Mutations in an antibody Fv modelled against a bacterial ferredoxin

The target is a bacterial ferredoxin: MSHHLTEAVKACITACDECATECGNCFTHMVGKESSNDCPACCIECAAMCRMCADAMARNSPFQKEICALCAKICDWCAEQCDAHDMDHCKRCAEACRRCAEACRSMGG

The starting Fv, numbered sequentially along each chain, is: VH: QVQLVQSGAEVKKPGASVKVSCKASGYTFTELNIHWVRQAPGQGLEWMGRINPDSGYAKYAPRLQDRVTMTRDTSTSTVYMELSSLRSEDTAVYYCASFGDFGDYWGQGTTVTVSS VL: DVVMTQSPLSLPVTLGQPASISCKSSQSLVNYSGYSTLNWFQQRPGQSPRRLIYQVSNLEPGVPDRFSGSGSGTDFTLKISRVEAEDVGVYYCLQELNSPYLFGQGTRLEIK

In silico complex, binder last:
């Protein structure tokens, strides 16, 4: 019987957790500041989605492929919005979102 | 004070490549995204792309993405824009700039002339 | 792509009189938080461009308060309350909500 928490699944869970953390940090540093785009609001969506995605993979949810596919889309959006900013927390968030989106695409097929 | 100083004018033949440099000073080099904007004679401004000097990640205008490459060298605090397969319509002044969260800074411009 | 259309393209103005420049976007520039975003740049003859206004109405440091920006959604305006000789140049709008970032065509302001 194959073990669900393969190295690939664990790596994707880790990418989602790191992304949620960086998105939360970016939001906290951006709240109350003017923004030229959807950052930091996108960080809220992305953090919530990444936490849901990590939990779904950990439970071997029957919906994990659909959740990962949506997570990748949200992470791509958030990465683009955050990459446009000069702030370090936005740049770190963008990099984490790109890594997460790539990992989630492989899980969602 | 923040300065962006660009390399000198270039004359190139069609089909060649050009690499323009933009040396940053007066701040921590990795803090500001750098945009490249060009302006053909008598024409308006065209955004070419931006680079994050910390990661090296670049985003290009789709119209140019097959021919443009942006890179950086953190040891010299310099970003580069390379445009390949040059055509006469690439004759322009090329600017590096930062116009983001921490202010507005422009290089002096680099004239690139493409002629046979 | 978000296309930016400026009018007029040429704007002769009598010194001391007001000037008004329009910029229209092909798509809404309202961000996720419900705020509109648009920047204005000025390029004086023989100089590099500079940003005058960010996020519709915020002046850059050192920009005189005779400049103002307004608008929302798809329609934006740059105004100069009393044009001075140093205001000669070309004015561009730019949105940074979604790449690729496309400048407006430019409005050439001249003293007649």
């Amino acid at each position: 019987m194959s073990h669900h928490l393969t190295e690939a699944v664990k790596a994707c869970i880790t990418a989602c957790d790191e992304c949620a953390t960086e998105c939360g940090n970016c939001f906290t540093h951006m709240v109350g500041k003017e923004s030229s785009n959807d950052c930091p609001a996108c960080c809220i969506e992305c953090a919530a989605m990444c936490r849901m995605c990590a939990d779904a993979m950990a439970r071997n949810s029957p919906f994990q492929k659909e959740i990962c596919a949506l997570c990748a889309k949200i992470c791509d959006w958030c990465a683009e919005q955050c990459d446009a900013h000069d702030m370090d927390h936005c740049k770190r968030c963008a990099e984490a979102c790109r890594r997460c989106a790539e990992a989630c695409r492989s899980m969602g097929g | 004070q923040v300065q962006l100083v660009q390399s000198g004018a270039e004359v190139k033949k069609p089909g060649a490549s050009v690499k323009v440099s933009c040396k940053a000073s007066g701040y921590t080099f990795t803090e500001l995204n750098i945009h490249w904007v060009r302006q053909a004679p008598g024409q308006g401004l065209e955004w070419m792309g931006r680079i994050n000097p910390d990661s090296g990640y670049a985003k290009y205008a789709p119209r140019l993405q097959d021919r443009v490459t942006m890179t950086r060298d953190t040891s010299t605090s310099t970003v580069y824009m390379e445009l390949s397969s040059l055509r006469s319509e690439d004759t322009a002044v090329y600017y590096c700039a930062s116009f983001g969260d921490f202010g507005d800074y422009w290089g002096q411009g680099t004239t690139v002339t493409v002629s046979s | 792509d978000v296309v930016m259309t400026q009018s007029p393209l040429s704007l002769p103005v009598t010194l001391g009189q007001p000037a008004s420049i329009s910029c229209k976007s092909s798509q809404s520039l309202v961000n996720y938080s419900g705020y509109s975003t648009l920047n204005w740049f000025q390029q004086r003859p023989g100089q590099s461009p500079r940003r005058l206004i960010y996020q519709v109405s915020n002046l850059e440091p050192g920009v005189p308060d005779r400049f103002s920006g307004s608008g929302s959604g798809t329609d934006f305006t740059l105004k100069i309350s009393r044009v001075e000789a140093e205001d000669v140049g070309v004015y561009y709008c730019l949105q940074e909500l979604n790449s690729p970032y496309l400048f407006g065509q430019g409005t050439r302001l001249e003293i007649k």

All structures and binding outcomes described here are computational predictions, not measurements.

The first candidate combines heavy-chain L32F with light-chain L97V, and predicted affinity decreases. In the starting design, heavy-chain L32 in CDR-H1 rests against target D86, while light-chain L97 in CDR-L3 lies against target N37 and hydrogen-bonds through its backbone to target Q81. The mutant has no reliable binding geometry, so neither mutation can be singled out. The starting design remains the running best.

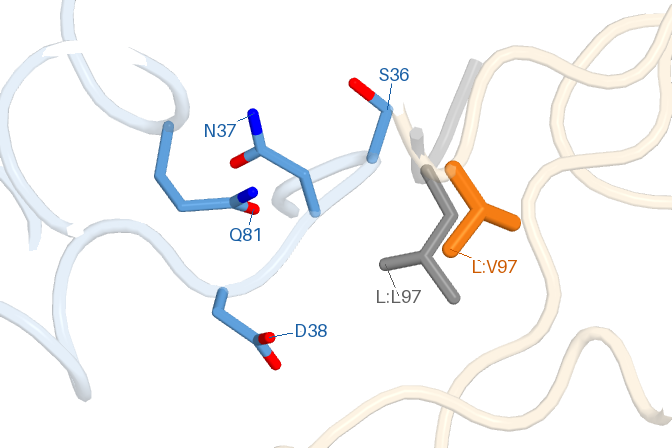
Light-chain L97V near target S36, N37, D38 and Q81, with the old side chain in gray, the new one in orange and target residues in blue. In every panel, a dashed line is a polar contact in that particular model; the text counts only contacts that most of the models share.

With heavy-chain Y57F and light-chain E96D, predicted affinity is essentially unchanged. Heavy-chain F57 in CDR-H2 lies against target D83 and R98 just as tyrosine does, suggesting that the hydroxyl adds little. Light-chain E96 only grazes target S36 and N37, and the shorter aspartate grazes S36 alone. Heavy-chain R50 gains a salt bridge to target E80 without any net benefit. Neither mutation is kept.

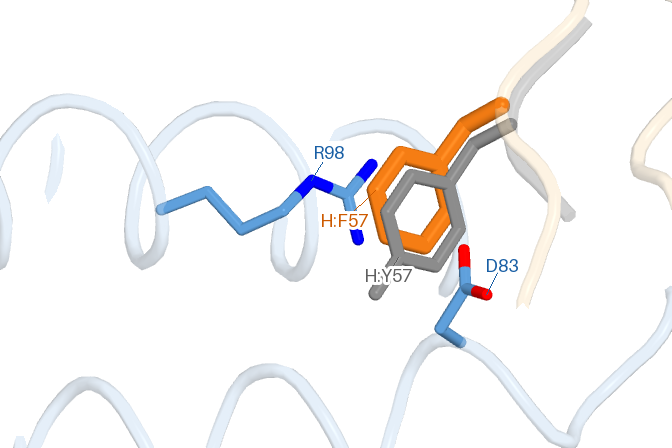
Heavy-chain Y57F beside target D83 and R98.

Pairing heavy-chain L32Q with light-chain T37M makes the modelled interaction much weaker. The first puts a polar amide in place of the leucine against target D86. The second replaces a CDR-L1 threonine that contacts target S36 and hydrogen-bonds to its backbone with a longer side chain lacking a hydroxyl. Either could be disruptive, but the complex is too uncertain to tell, and both are dropped.

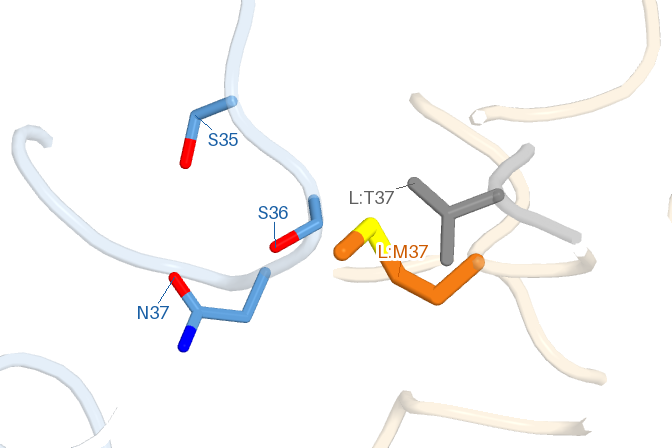
Light-chain T37M near target S35, S36 and N37, with the variant superposed on the earlier design's pose.

The next candidate carries heavy-chain Y57W and light-chain N31E, and the modelled interface deteriorates sharply. Tryptophan enlarges the ring that meets target D83 and R98. Light-chain N31 in CDR-L1 lies against target N37 and hydrogen-bonds to its backbone, whereas glutamate has no side-chain donor and brings negative charge toward target D38. That mismatch is only a possible cause, since no dependable placement emerges. The running best is unchanged.

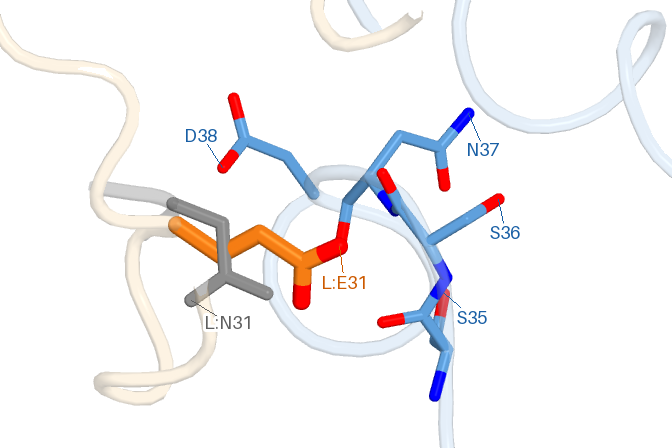
Light-chain N31E near target S35, S36, N37 and D38.

When heavy-chain D101E is joined by light-chain Y32R, predicted affinity increases. Light-chain R32 in CDR-L1 preserves the tyrosine's backbone hydrogen bond to target D38 and its contacts with target D38, A41 and W77, and turns the hydrogen bond to target E45 into a salt bridge. Heavy-chain E101 in CDR-H3 still hydrogen-bonds to target H85 and the D86 backbone and touches target M87. Its own backbone no longer bonds to D86, and its charge remains close to that aspartate. Elsewhere, light-chain Y35 gains contact with target E34, and light-chain S99 loses its hydrogen bond to target E80. The salt bridge is a plausible source of the gain, although it is not tested alone. Both mutations enter the running best.

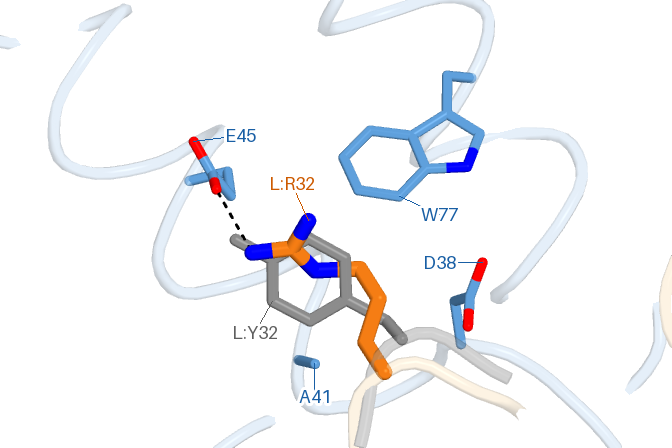
Light-chain Y32R among target D38, A41, E45 and W77.

Adding heavy-chain E31K and light-chain S33N makes the modelled interaction stronger. Light-chain S33 in CDR-L1 only brushes target A41, but asparagine settles against it and hydrogen-bonds to the backbone of target N37, D38, C39 and A41. An amide both donates and accepts hydrogen bonds, which suits an exposed loop backbone. Heavy-chain K31 in CDR-H1 gives up the glutamate's backbone hydrogen bond to target K91 and just skims K91 and D86. Among other shifts, light-chain N98 bonds to target Q81, and heavy-chain D54 is no longer close to the like charge of target D88. The contacts point toward the asparagine without isolating it, and both mutations are carried forward.

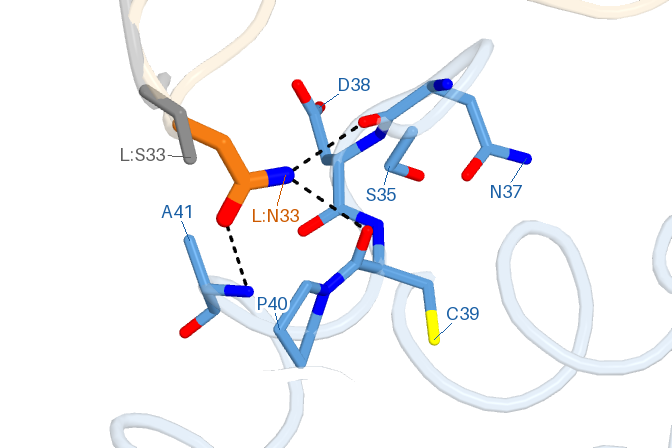
Light-chain S33N beside target S35, N37, D38, C39, P40 and A41.

Light-chain Y35F and S99A together leave predicted affinity about level. The CDR-L1 ring stays against target K33 and E34 without its hydroxyl. In CDR-L3, alanine loses the hydrogen bond to target E80 that the serine makes in the running best. Neither hydroxyl appears essential, and the pair is not adopted.

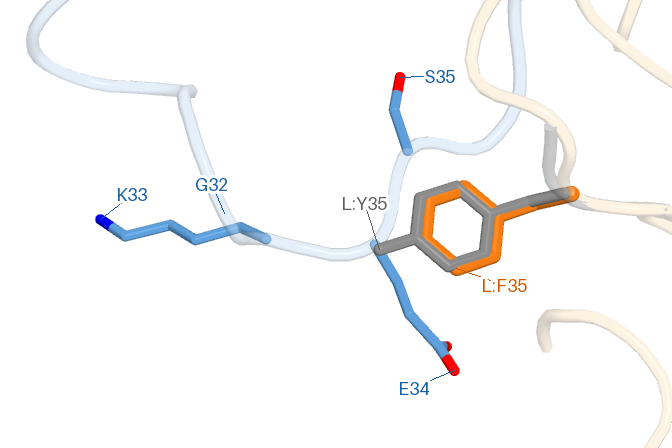
Light-chain Y35F near target G32, K33, E34 and S35.

With heavy-chain S55K and G100A, the modelled interface deteriorates. Heavy-chain S55 in CDR-H2 grazes target R98, and lysine instead grazes target E95 without forming a salt bridge. Heavy-chain position 100 in CDR-H3 has only marginal contact with target D86 before and after. These contacts do not explain the loss, though glycine may permit a loop shape that other residues strain. Both mutations are discarded.

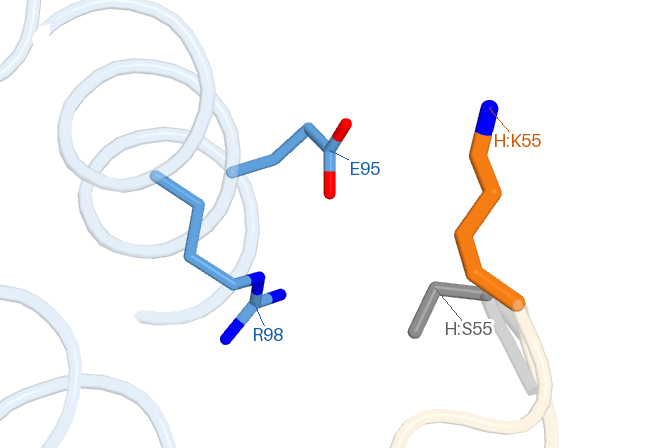
Heavy-chain S55K near target E95 and R98.

Heavy-chain S55A with G100L produces a large decrease in predicted affinity. The alanine also shifts its faint contact from target R98 to E95, and the leucine gains no real hold on target D86. Meanwhile, heavy-chain E101 loses contact with target M87, and light-chain Y35 with target K33. A larger side chain at heavy-chain position 100 may disturb CDR-H3, but the loss of S55 in both candidates is an alternative explanation. The running best stands.

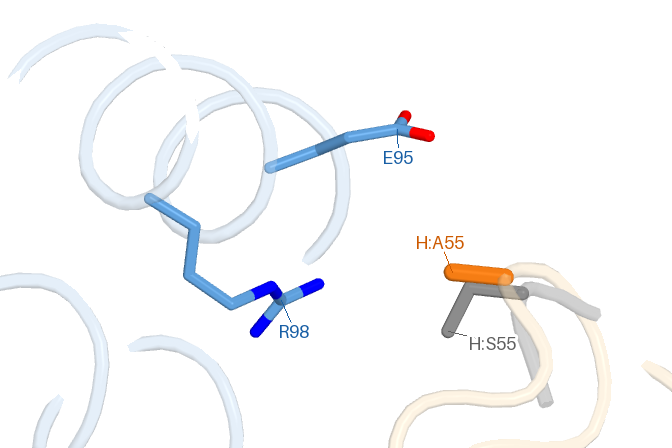
Heavy-chain S55A near target E95 and R98.

A candidate combining heavy-chain R50Y, Y57Q and E101Q with light-chain N98Y gives a far weaker modelled interaction. In the running best, heavy-chain R50 in CDR-H2 forms salt bridges with target E80 and D83, which tyrosine cannot reproduce. The other mutations remove the ring against target D83 and R98, neutralize the glutamate bonded to target H85, and replace the amide bonded to target Q81. The model cannot place this variant with confidence, so the cause stays unresolved and none is retained.

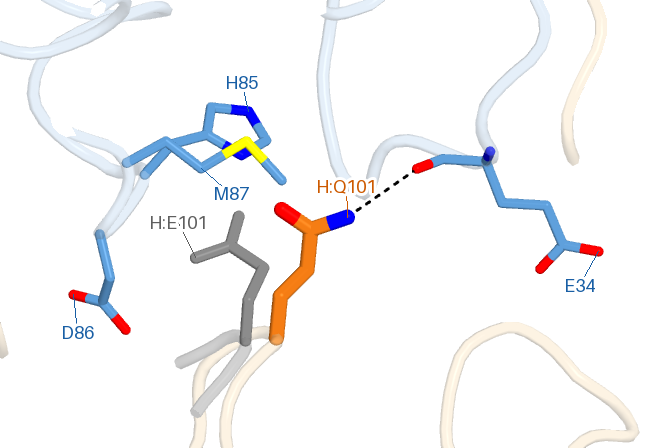
Heavy-chain E101Q near target E34, H85, D86 and M87.

For heavy-chain K59L with light-chain L97H, predicted affinity hardly moves. Leucine in CDR-H2 keeps the lysine's contact with target E80 but loses the salt bridge. Histidine stays against target N37 and trades the backbone hydrogen bond to target Q81 for a hydrogen bond to target D38. Heavy-chain Y57 also slips off target D83, and light-chain N31 off target D38. The changes may offset each other or simply matter little, and neither is kept.

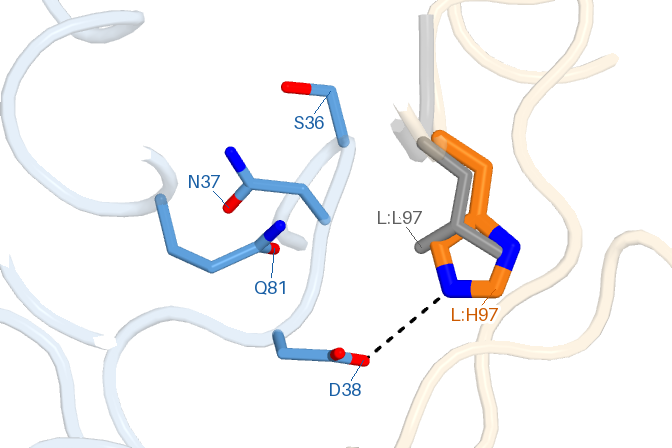
Light-chain L97H near target S36, N37, D38 and Q81.

Heavy-chain T30N, L32V and G100D, together with light-chain N33A, cause the modelled interface to deteriorate severely. Light-chain A33 loses the asparagine's whole network with the backbone of target N37, D38, C39 and A41. Heavy-chain D100 places a negative charge next to target D86. Heavy-chain V32 still touches D86, while heavy-chain N30 loses a faint contact with target K91. Heavy-chain F102 also leaves target M87, and light-chain N58 stops bonding to target E34. The lost network and added repulsion are the likeliest causes, and the set is dropped.

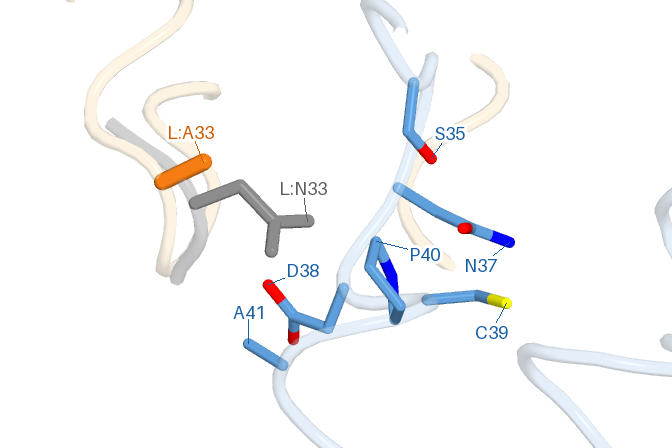
Light-chain N33A beside target S35, N37, D38, C39, P40 and A41.

With heavy-chain D54K and light-chain T37D, E96T and P100Q, predicted affinity increases. Heavy-chain D54 in CDR-H2 has no persistent target contact, whereas the long, positive lysine lies along target K91 and forms a salt bridge with E95 on the same helix. Light-chain D37 remains against target S36 but loses the hydrogen bond to its backbone. Light-chain T96 and Q100 in CDR-L3 make no lasting contact. Elsewhere, light-chain S99 settles against target E80, while heavy-chain Y57 leaves target D83 and light-chain L97 leaves target N37. The salt bridge is the most evident explanation, though the other mutations may contribute. All four join the running best.

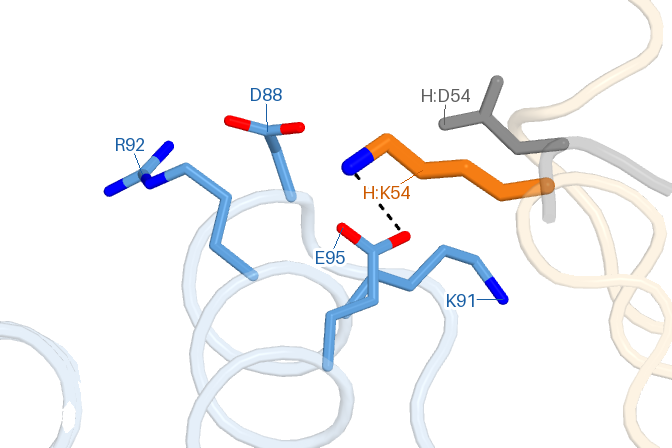
Heavy-chain D54K near target D88, K91, R92 and E95.

Combining heavy-chain N33G and Y57K with light-chain D37Q and S99D makes the modelled interaction much weaker. Heavy-chain N33 in CDR-H1 hydrogen-bonds to target K91 and the backbone of target D83 and A84, and glycine has no side chain to do so. Heavy-chain K57 would bring a positive charge toward target R98, and light-chain D99 a negative one toward target E80. Light-chain Q37 lengthens the residue against target S36. These liabilities are inferred from the running best because the variant's own placement is unreliable. None of the mutations is kept.

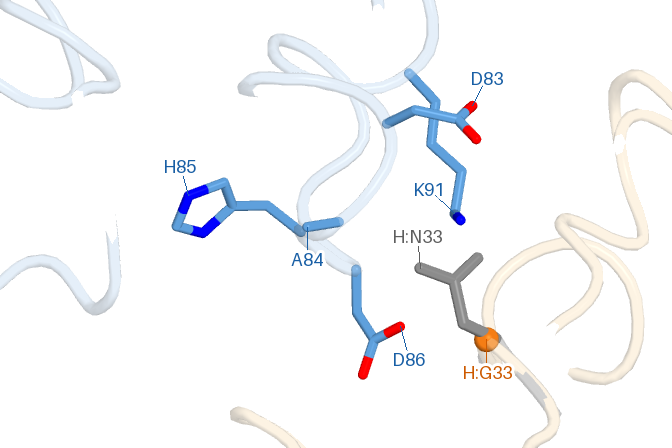
Heavy-chain N33G near target D83, A84, H85, D86 and K91, with the variant superposed on the earlier design's pose.

With heavy-chain T30D and Y57W and light-chain N31T and S99Y, predicted affinity decreases. Heavy-chain D30 only grazes target K91, as threonine does, and heavy-chain W57 keeps the contact with target R98. Light-chain Y99 spreads over target E80, Q81 and A84, exchanging the serine's hydrogen bond to E80 for bonds to the E80 and Q81 backbone. Light-chain T31 still touches target N37 but loses the asparagine's bonds to the S35 and N37 backbone, which may outweigh that added contact. However, both candidates that replace light-chain N31 also carry heavy-chain Y57W, so their effects cannot be separated. The running best is retained.

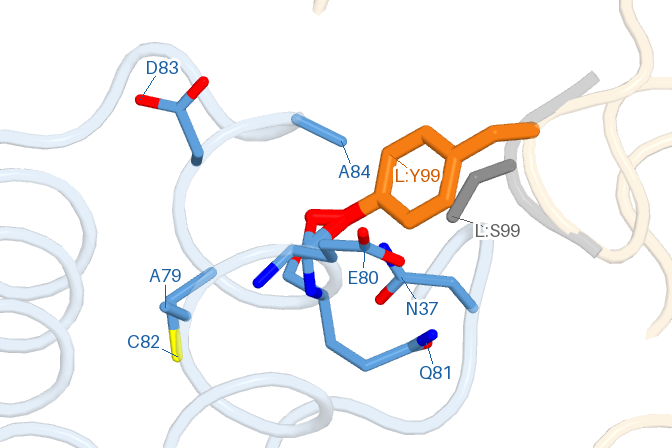
Light-chain S99Y near target N37, A79, E80, Q81, C82, D83 and A84.

The best design overall carries heavy-chain E31K, D54K and D101E and light-chain Y32R, S33N, T37D, E96T and P100Q. Its interface is confidently modelled, and its predicted affinity is far higher than at the start.

Its sequence is: VH: QVQLVQSGAEVKKPGASVKVSCKASGYTFTKLNIHWVRQAPGQGLEWMGRINPKSGYAKYAPRLQDRVTMTRDTSTSTVYMELSSLRSEDTAVYYCASFGEFGDYWGQGTTVTVSS VL: DVVMTQSPLSLPVTLGQPASISCKSSQSLVNRNGYSDLNWFQQRPGQSPRRLIYQVSNLEPGVPDRFSGSGSGTDFTLKISRVEAEDVGVYYCLQTLNSQYLFGQGTRLEIK

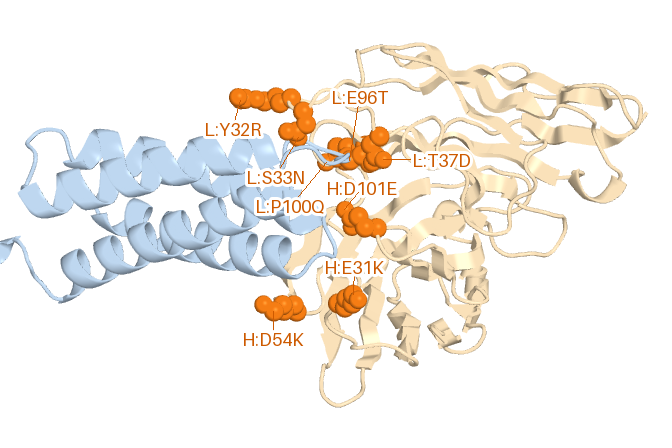
The final complex, with the target in pale blue, the binder in pale orange and side chains that differ from the start as orange spheres.

The predictions favor a binder that meets this target's exposed loop backbone with amides and its helical glutamates with long, positive side chains. Light-chain N31 and N33 bond to the target backbone between S35 and A41, while heavy-chain N33 and N52 engage target D83 and K91. Light-chain R32 pairs with target E45 and heavy-chain K54 with target E95. Heavy-chain K59 pairs with target E80, although that salt bridge appears replaceable. Around the target loop from H85 to M87, the favored arrangement has heavy-chain E101 as a hydrogen-bond partner, L32 and F102 as nonpolar contacts, and glycine at position 100. Tyrosine or phenylalanine suits heavy-chain position 57 against target R98.

The predictions argue against removing the backbone-binding asparagines, replacing heavy-chain L32, S55 or G100, and adding acidic side chains near target D38, E80 or D86. Because every candidate changes several residues at once, these preferences remain inferences from combined mutations.